The target is a U2A'/phosphoprotein 32 family A C-terminal domain-containing protein from Euteleostomi, possibly a single domain of it, and our starting design is a 116-residue nanobody that sits across its loops and helices.

Target: MCVKIRCRELNVNKNYFTSFKQLPKLPQIQHLSLAENNIMTLSGISDLRHTPLESLILKRNPCEFQESYRQHVFSSLPNLKILDGIPKLPEDCSPPDPSFLPRMCTVL

Starting nanobody: QLQLVESGGGLVQAGGSLRLSCTASGSAYLMSWFRQGPGKEREFVAVISKSSGRTYYVDSVKGRFTISRDNAKNTLYLQMNSLKSEDTAVYYCAAAIDAGSSKIYWGKGTRVTVSS

Structure prediction before any mutation:
Amino acid sequence: MCVKIRCRELNVNKNYFTSFKQLPKLPQIQHLSLAENNIMTLSGISDLRHTPLESLILKRNPCEFQESYRQHVFSSLPNLKILDGIPKLPEDCSPPDPSFLPRMCTVL
Amino acid sequence: QLQLVESGGGLVQAGGSLRLSCTASGSAYLMSWFRQGPGKEREFVAVISKSSGRTYYVDSVKGRFTISRDNAKNTLYLQMNSLKSEDTAVYYCAAAIDAGSSKIYWGKGTRVTVSS
Repeated sequence: MCVKIRCRELNVNKNYFTSFKQLPKLPQIQHLSLAENNIMTLSGISDLRHTPLESLILKRNPCEFQESYRQHVFSSLPNLKILDGIPKLPEDCSPPDPSFLPRMCTVL
Repeated sequence: QLQLVESGGGLVQAGGSLRLSCTASGSAYLMSWFRQGPGKEREFVAVISKSSGRTYYVDSVKGRFTISRDNAKNTLYLQMNSLKSEDTAVYYCAAAIDAGSSKIYWGKGTRVTVSS
């Protein structure tokens, strides 16, 4: 298990996490995998916004099946590059709520 | 405040079937089944999206369990076939009211016991 302050990669697949709030502080995290957990809402995900996180795996969690799932994740983590092994796509920049647009969502 | 009431649990022999229901007191954006076996952590079982009807199942129940929902009745179902002793658990309905909510609402659970 990685030491919190220096951890760049963490794989905690197949556990029982219900939210991002249960994670330790990961200030240097670049690659995080939470596949096959119990995460139903994205509560606490914005705590990762100020990290160098590039890649996130959330597949096979209940939260994957919310409408506009990718849009919600990329709206919460605008610097994220890859979700579930798929790079950010133009459709991921569409707002999850049509009445409110994300601030800056650019596909390079 | 969302209230969730499960029903349909009981005692059944291995290989048998049960159908669980969960009636919500209002509309829920996301609904799911979880279960907690004796001495175990509560684990995800199945989820269904509100509008698309897409489903996902934990591997241990895939092909045996079917989740469905009736949005007009705010009711979630779990059809459980080919039950095994490993399926013995308290089954919980879970719901989130909206996509931005941090709150998950839980029912009190319905017990399923699978005997050999």

Numbering is sequential along each chain and follows no antibody scheme. All structures and effects come from computation, not from experiment.

Binder residues L30, S32, A94 and I104 gather around target M40, while binder V47, R54 and Y56 cover target F65. The backbones of binder R42 and F44 hydrogen-bond to target N38, and binder Y29 and S51 hold target E67. Each variant is built on the best design so far, which we call the parent.

## Variant 1

If we introduce M31→Y + Y56→F + S102→V, we see much looser predicted binding. In the parent, Y56 rests against target R60 and F65, while M31 and S102 only graze the target. The variant cannot be placed reliably, so its contacts cannot tell us which substitution is responsible.

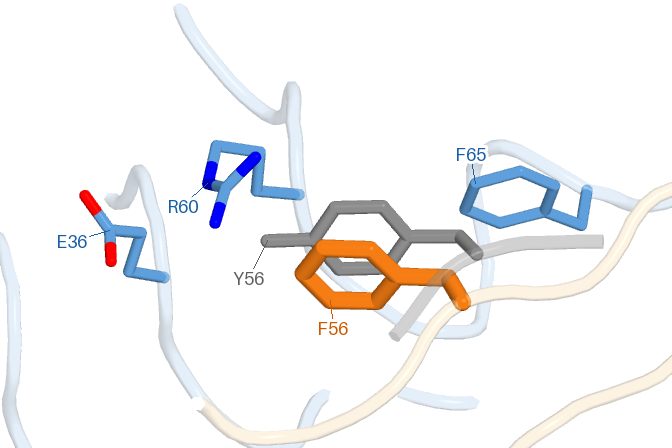
Y56→F near target E36, R60 and F65, with the old side chain gray, the new one orange and target residues blue. These views use one predicted model apiece and draw its polar contacts as dashes; the text follows the consensus of the predictions, so the two can differ.

## Variant 2

With R54→S in place, modelled engagement of the target is worse than the parent's. The long arginine side chain lies against target F65. Serine is probably too short to replace it, though there is no dependable pose to confirm this.

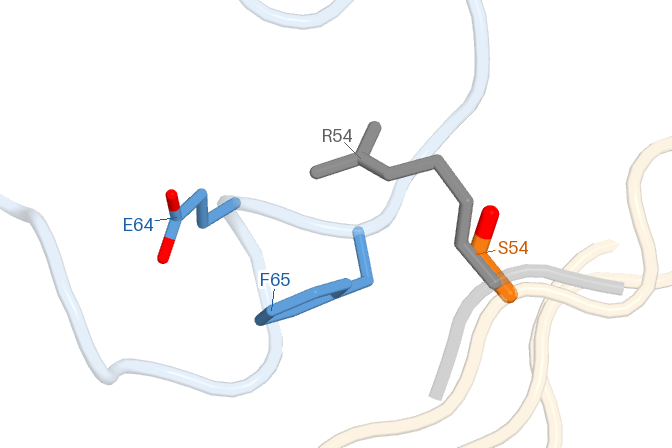
R54→S near target E64 and F65.

## Variant 3

The A94→D substitution seems to hurt predicted binding badly. Alanine sits against target M40, and with aspartate the model finds no convincing placement. A likely reason is the cost of burying a charge beside a nonpolar methionine.

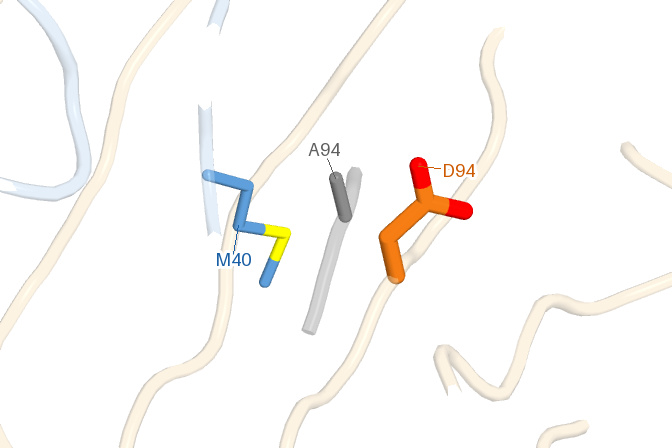
A94→D beside target M40.

## Variant 4

Comparing Y56→F + D98→S + G100→L with the parent, the predicted advantage goes to the variant by a wide margin. F56 keeps the ring contacts with target R60 and F65. Two previously unengaged positions now reach the target: S98 brushes its T41, and L100 lies against its L42.

Elsewhere, binder D59 gains a salt bridge to target R60, and the backbones of binder S52 and A99 gain hydrogen bonds to target E67 and L42, respectively. We cannot divide the credit, and all three substitutions carry forward.

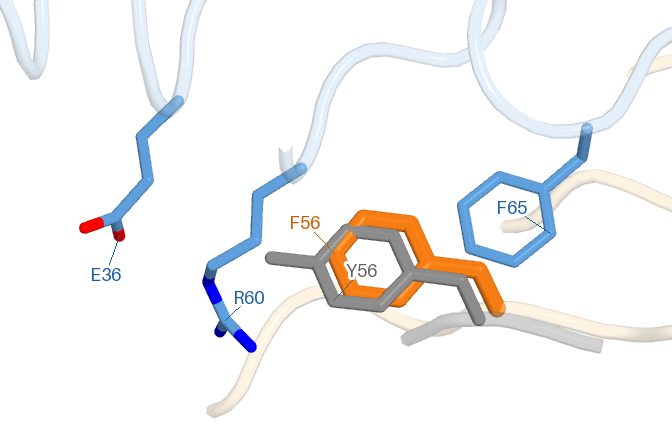
Y56→F near target E36, R60 and F65.

## Variant 5

The A99→V variant is expected to associate less readily than the parent. Valine keeps alanine's backbone hydrogen bond to target L42 and its contact with target H72, and adds packing against target L42 and Q66. These contacts do not explain the loss: touching more need not mean fitting better.

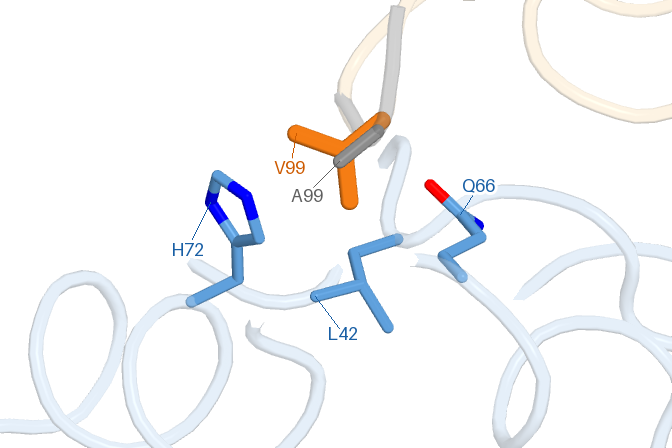
A99→V among target L42, Q66 and H72.

## Variant 6

Introducing L30→Q + S32→G + I97→P gives looser predicted binding. Q30 stays against target M40 and adds a hydrogen bond to the backbone of target P62, but G32 nearly loses target M40. Position 97 has no lasting contact before or after. Glycine frees a backbone and proline restricts it, so altered binder shape may contribute.

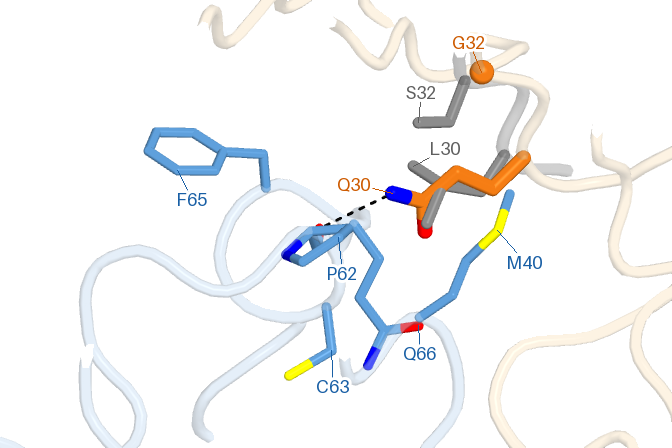
L30→Q and S32→G near target M40, P62, C63, F65 and Q66.

## Variant 7

With T55→Y + I97→L + S102→D in place, the target is predicted to be engaged better than by the parent. Where S102 only skimmed target K21 and S43, D102 forms a salt bridge with the lysine and a hydrogen bond with the serine. Binder R54 also gains a hydrogen bond to the backbone of target E64.

Position 55 still just grazes target F65, and 97 remains unengaged. The new charge pair is a plausible cause, although it is not tested alone. All three substitutions carry forward.

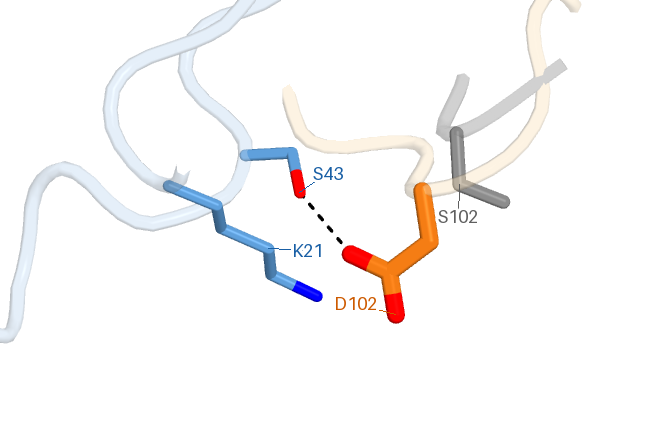
S102→D beside target K21 and S43.

## Variant 8

The F56→V substitution appears to hurt computed binding. Phenylalanine spans target R60 and F65, whereas valine holds neither, presumably for lack of reach. Binder K50 and S51 also lose their backbone hydrogen bonds to target E67.

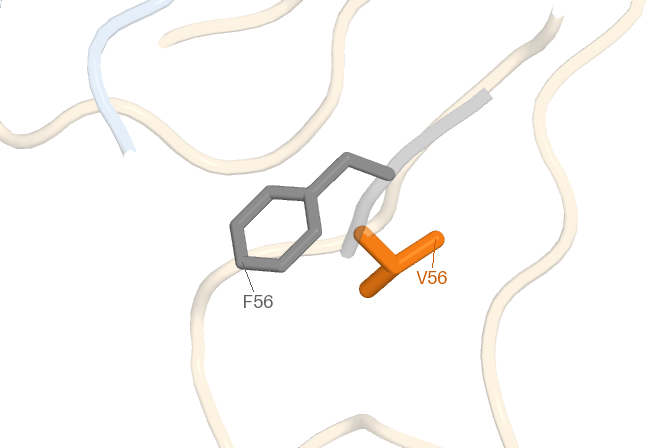
F56→V, with the old binder laid onto the new pose.

## Variant 9

Between K50→I + R54→S + A99→V and the parent, the predicted advantage lies with the parent. I50 loses a backbone hydrogen bond to target E67. S54 gives up the hydrogen bond to target E64 and most contact with target F65, while V99 again adds packing. Both R54→S and A99→V were unfavorable alone, so the role of I50 is unclear.

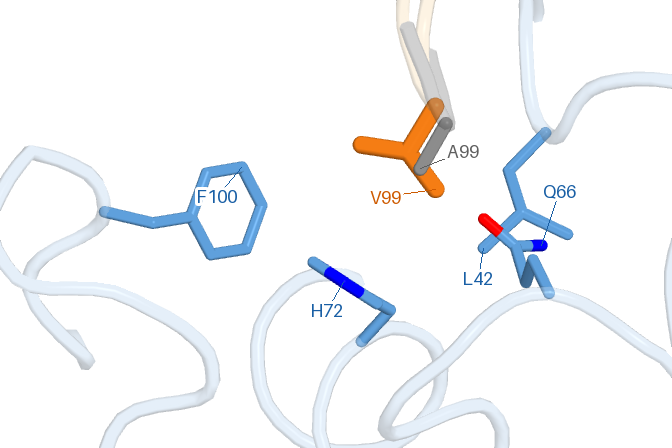
A99→V near target L42, Q66, H72 and F100.

## Variant 10

The L97→I variant is predicted to associate about as readily as the parent. Neither isomer makes lasting contact with the target, which fits a neutral exchange. We keep L97.

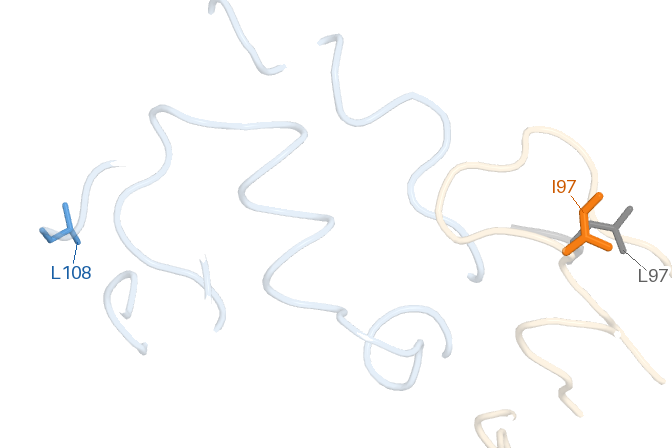
L97→I with target L108.

## Variant 11

If we introduce Y29→Q + F56→S + A94→I, modelled binding becomes far looser. Q29 touches target E67 but lacks tyrosine's hydrogen bond to that backbone and its packing against target Q66. S56 keeps target F65 but loses target R60, and I94 still meets target M40. Removing two aromatic rings may be costly, though extra bulk at 94 could also matter.

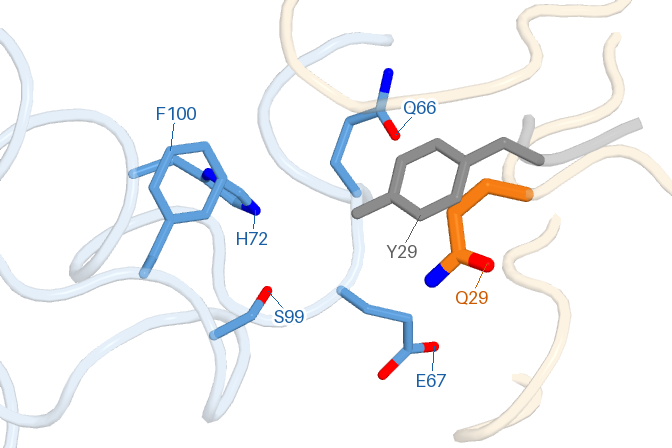
Y29→Q near target Q66, E67, H72, S99 and F100.

## Variant 12

With L30→Y + F56→I + D102→T in place, predicted engagement is far worse than the parent's. The substitutions enlarge a neighbor of target M40, remove the ring against target R60 and F65, and delete the charge paired with target K21. Any of these could matter, and no trustworthy pose emerges to distinguish them.

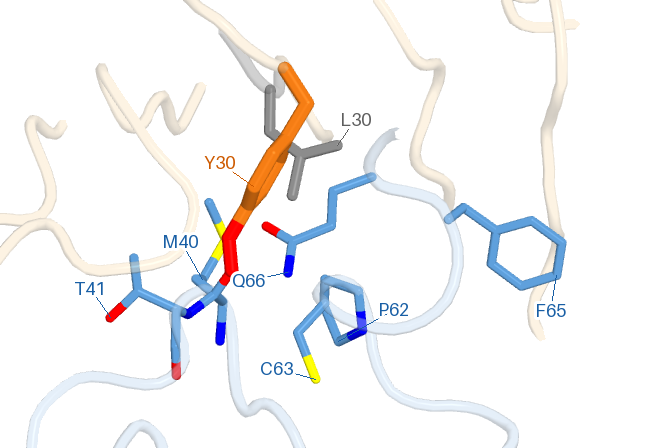
L30→Y near target M40, T41, P62, C63, F65 and Q66.

## Variant 13

The L30→Q substitution seems to help predicted binding. Like leucine, glutamine lies against target M40, but it also hydrogen-bonds to that residue's backbone and reaches target Q66. This apparently outweighs the lost contact between binder S32 and target M40.

Q30 carries forward. In hindsight, variant 6 probably suffered from G32 or P97, although its parent was different.

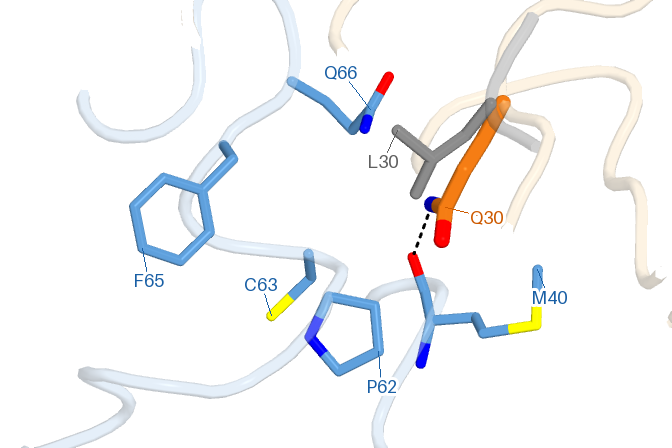
L30→Q near target M40, P62, C63, F65 and Q66.

## Variant 14

Set Y29→T + A95→L + A99→T against the parent, and the computed advantage goes to the parent. T29 trades the hydrogen bond to target E67's backbone for one to target Q66. T99 picks up that backbone bond and adds packing, while position 95 still only brushes target M40. Binder Q30 loses its hold on target M40, which may contribute to the decline.

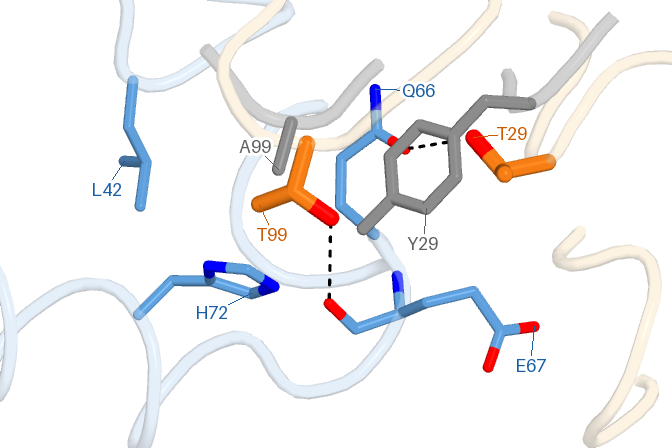
A99→T and Y29→T near target L42, Q66, E67 and H72.

## Variant 15

The A96→V variant is modelled to associate less readily than the parent. Valine presses against target M40, which alanine only grazed. Binder Q30, however, leaves that methionine and bonds to the backbone of target P62, suggesting that the added bulk displaces a more useful interaction.

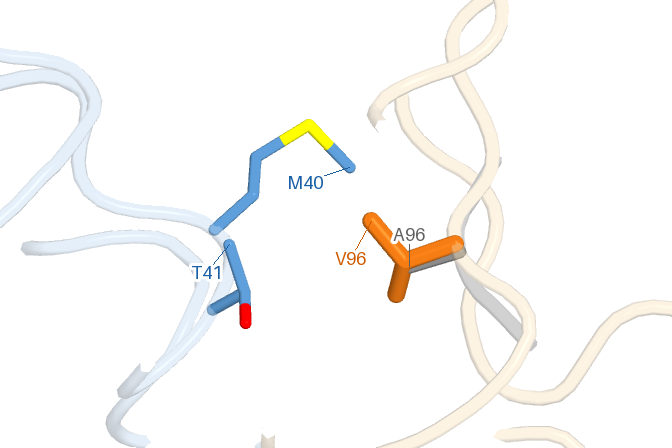
A96→V beside target M40 and T41.

## Variant 16

If we introduce L100→S, predicted binding holds roughly steady. Leucine's packing against target L42 gives way to glancing contacts with target T41, L42 and S43. That packing therefore seems dispensable in this parent, though we retain L100.

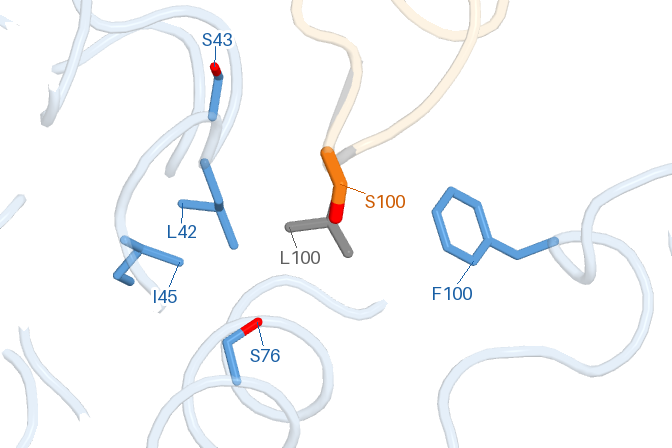
L100→S near target L42, S43, I45, S76 and F100.

## Variant 17

With S52→K in place, the target is expected to be engaged about as well as by the parent. Position 52 loses its backbone hydrogen bond to target E67, and binder R54 loses a salt bridge to target E64. A new hydrogen bond from binder S49 to target E67 may compensate. We keep S52.

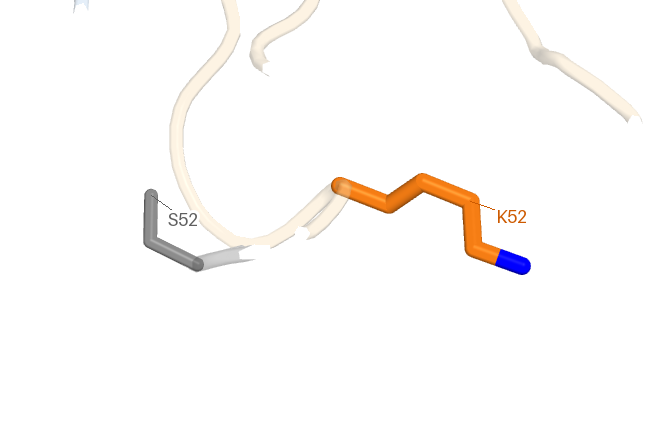
S52→K, with the old binder laid onto the new pose.

## What the target wants

The best design overall is variant 13, predicted to bind far better than the start. It carries L30→Q + T55→Y + Y56→F + I97→L + D98→S + G100→L + S102→D.

Final nanobody: QLQLVESGGGLVQAGGSLRLSCTASGSAYQMSWFRQGPGKEREFVAVISKSSGRYFYVDSVKGRFTISRDNAKNTLYLQMNSLKSEDTAVYYCAAALSALSDKIYWGKGTRVTVSS

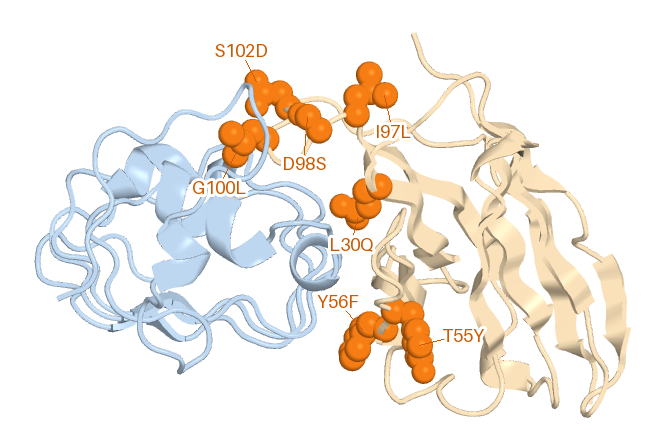
The final complex, with the target pale blue, the binder pale orange and side chains that differ from the start as orange spheres.

Around target M40, the predictions favor a binder glutamine at 30 that both packs and hydrogen-bonds, small alanines at 94 and 96, and nonpolar support from F34 and I104. Over target R60, E64 and F65, they favor an aromatic ring at binder position 56 and a long arginine at 54.

The best model also pairs binder D102 with target K21 and lays binder Y29 against target Q66, though neither position is varied alone. Binder backbone hydrogen bonds secure target N38, L42 and E67. There is some freedom at binder positions 52, 97 and 100, which accept lysine, isoleucine and serine, respectively.

The predictions argue against shortening binder residues 54 or 56, placing an acid at 94, or putting β-branched side chains at 96 or 99, even where the larger residue touches more of the target.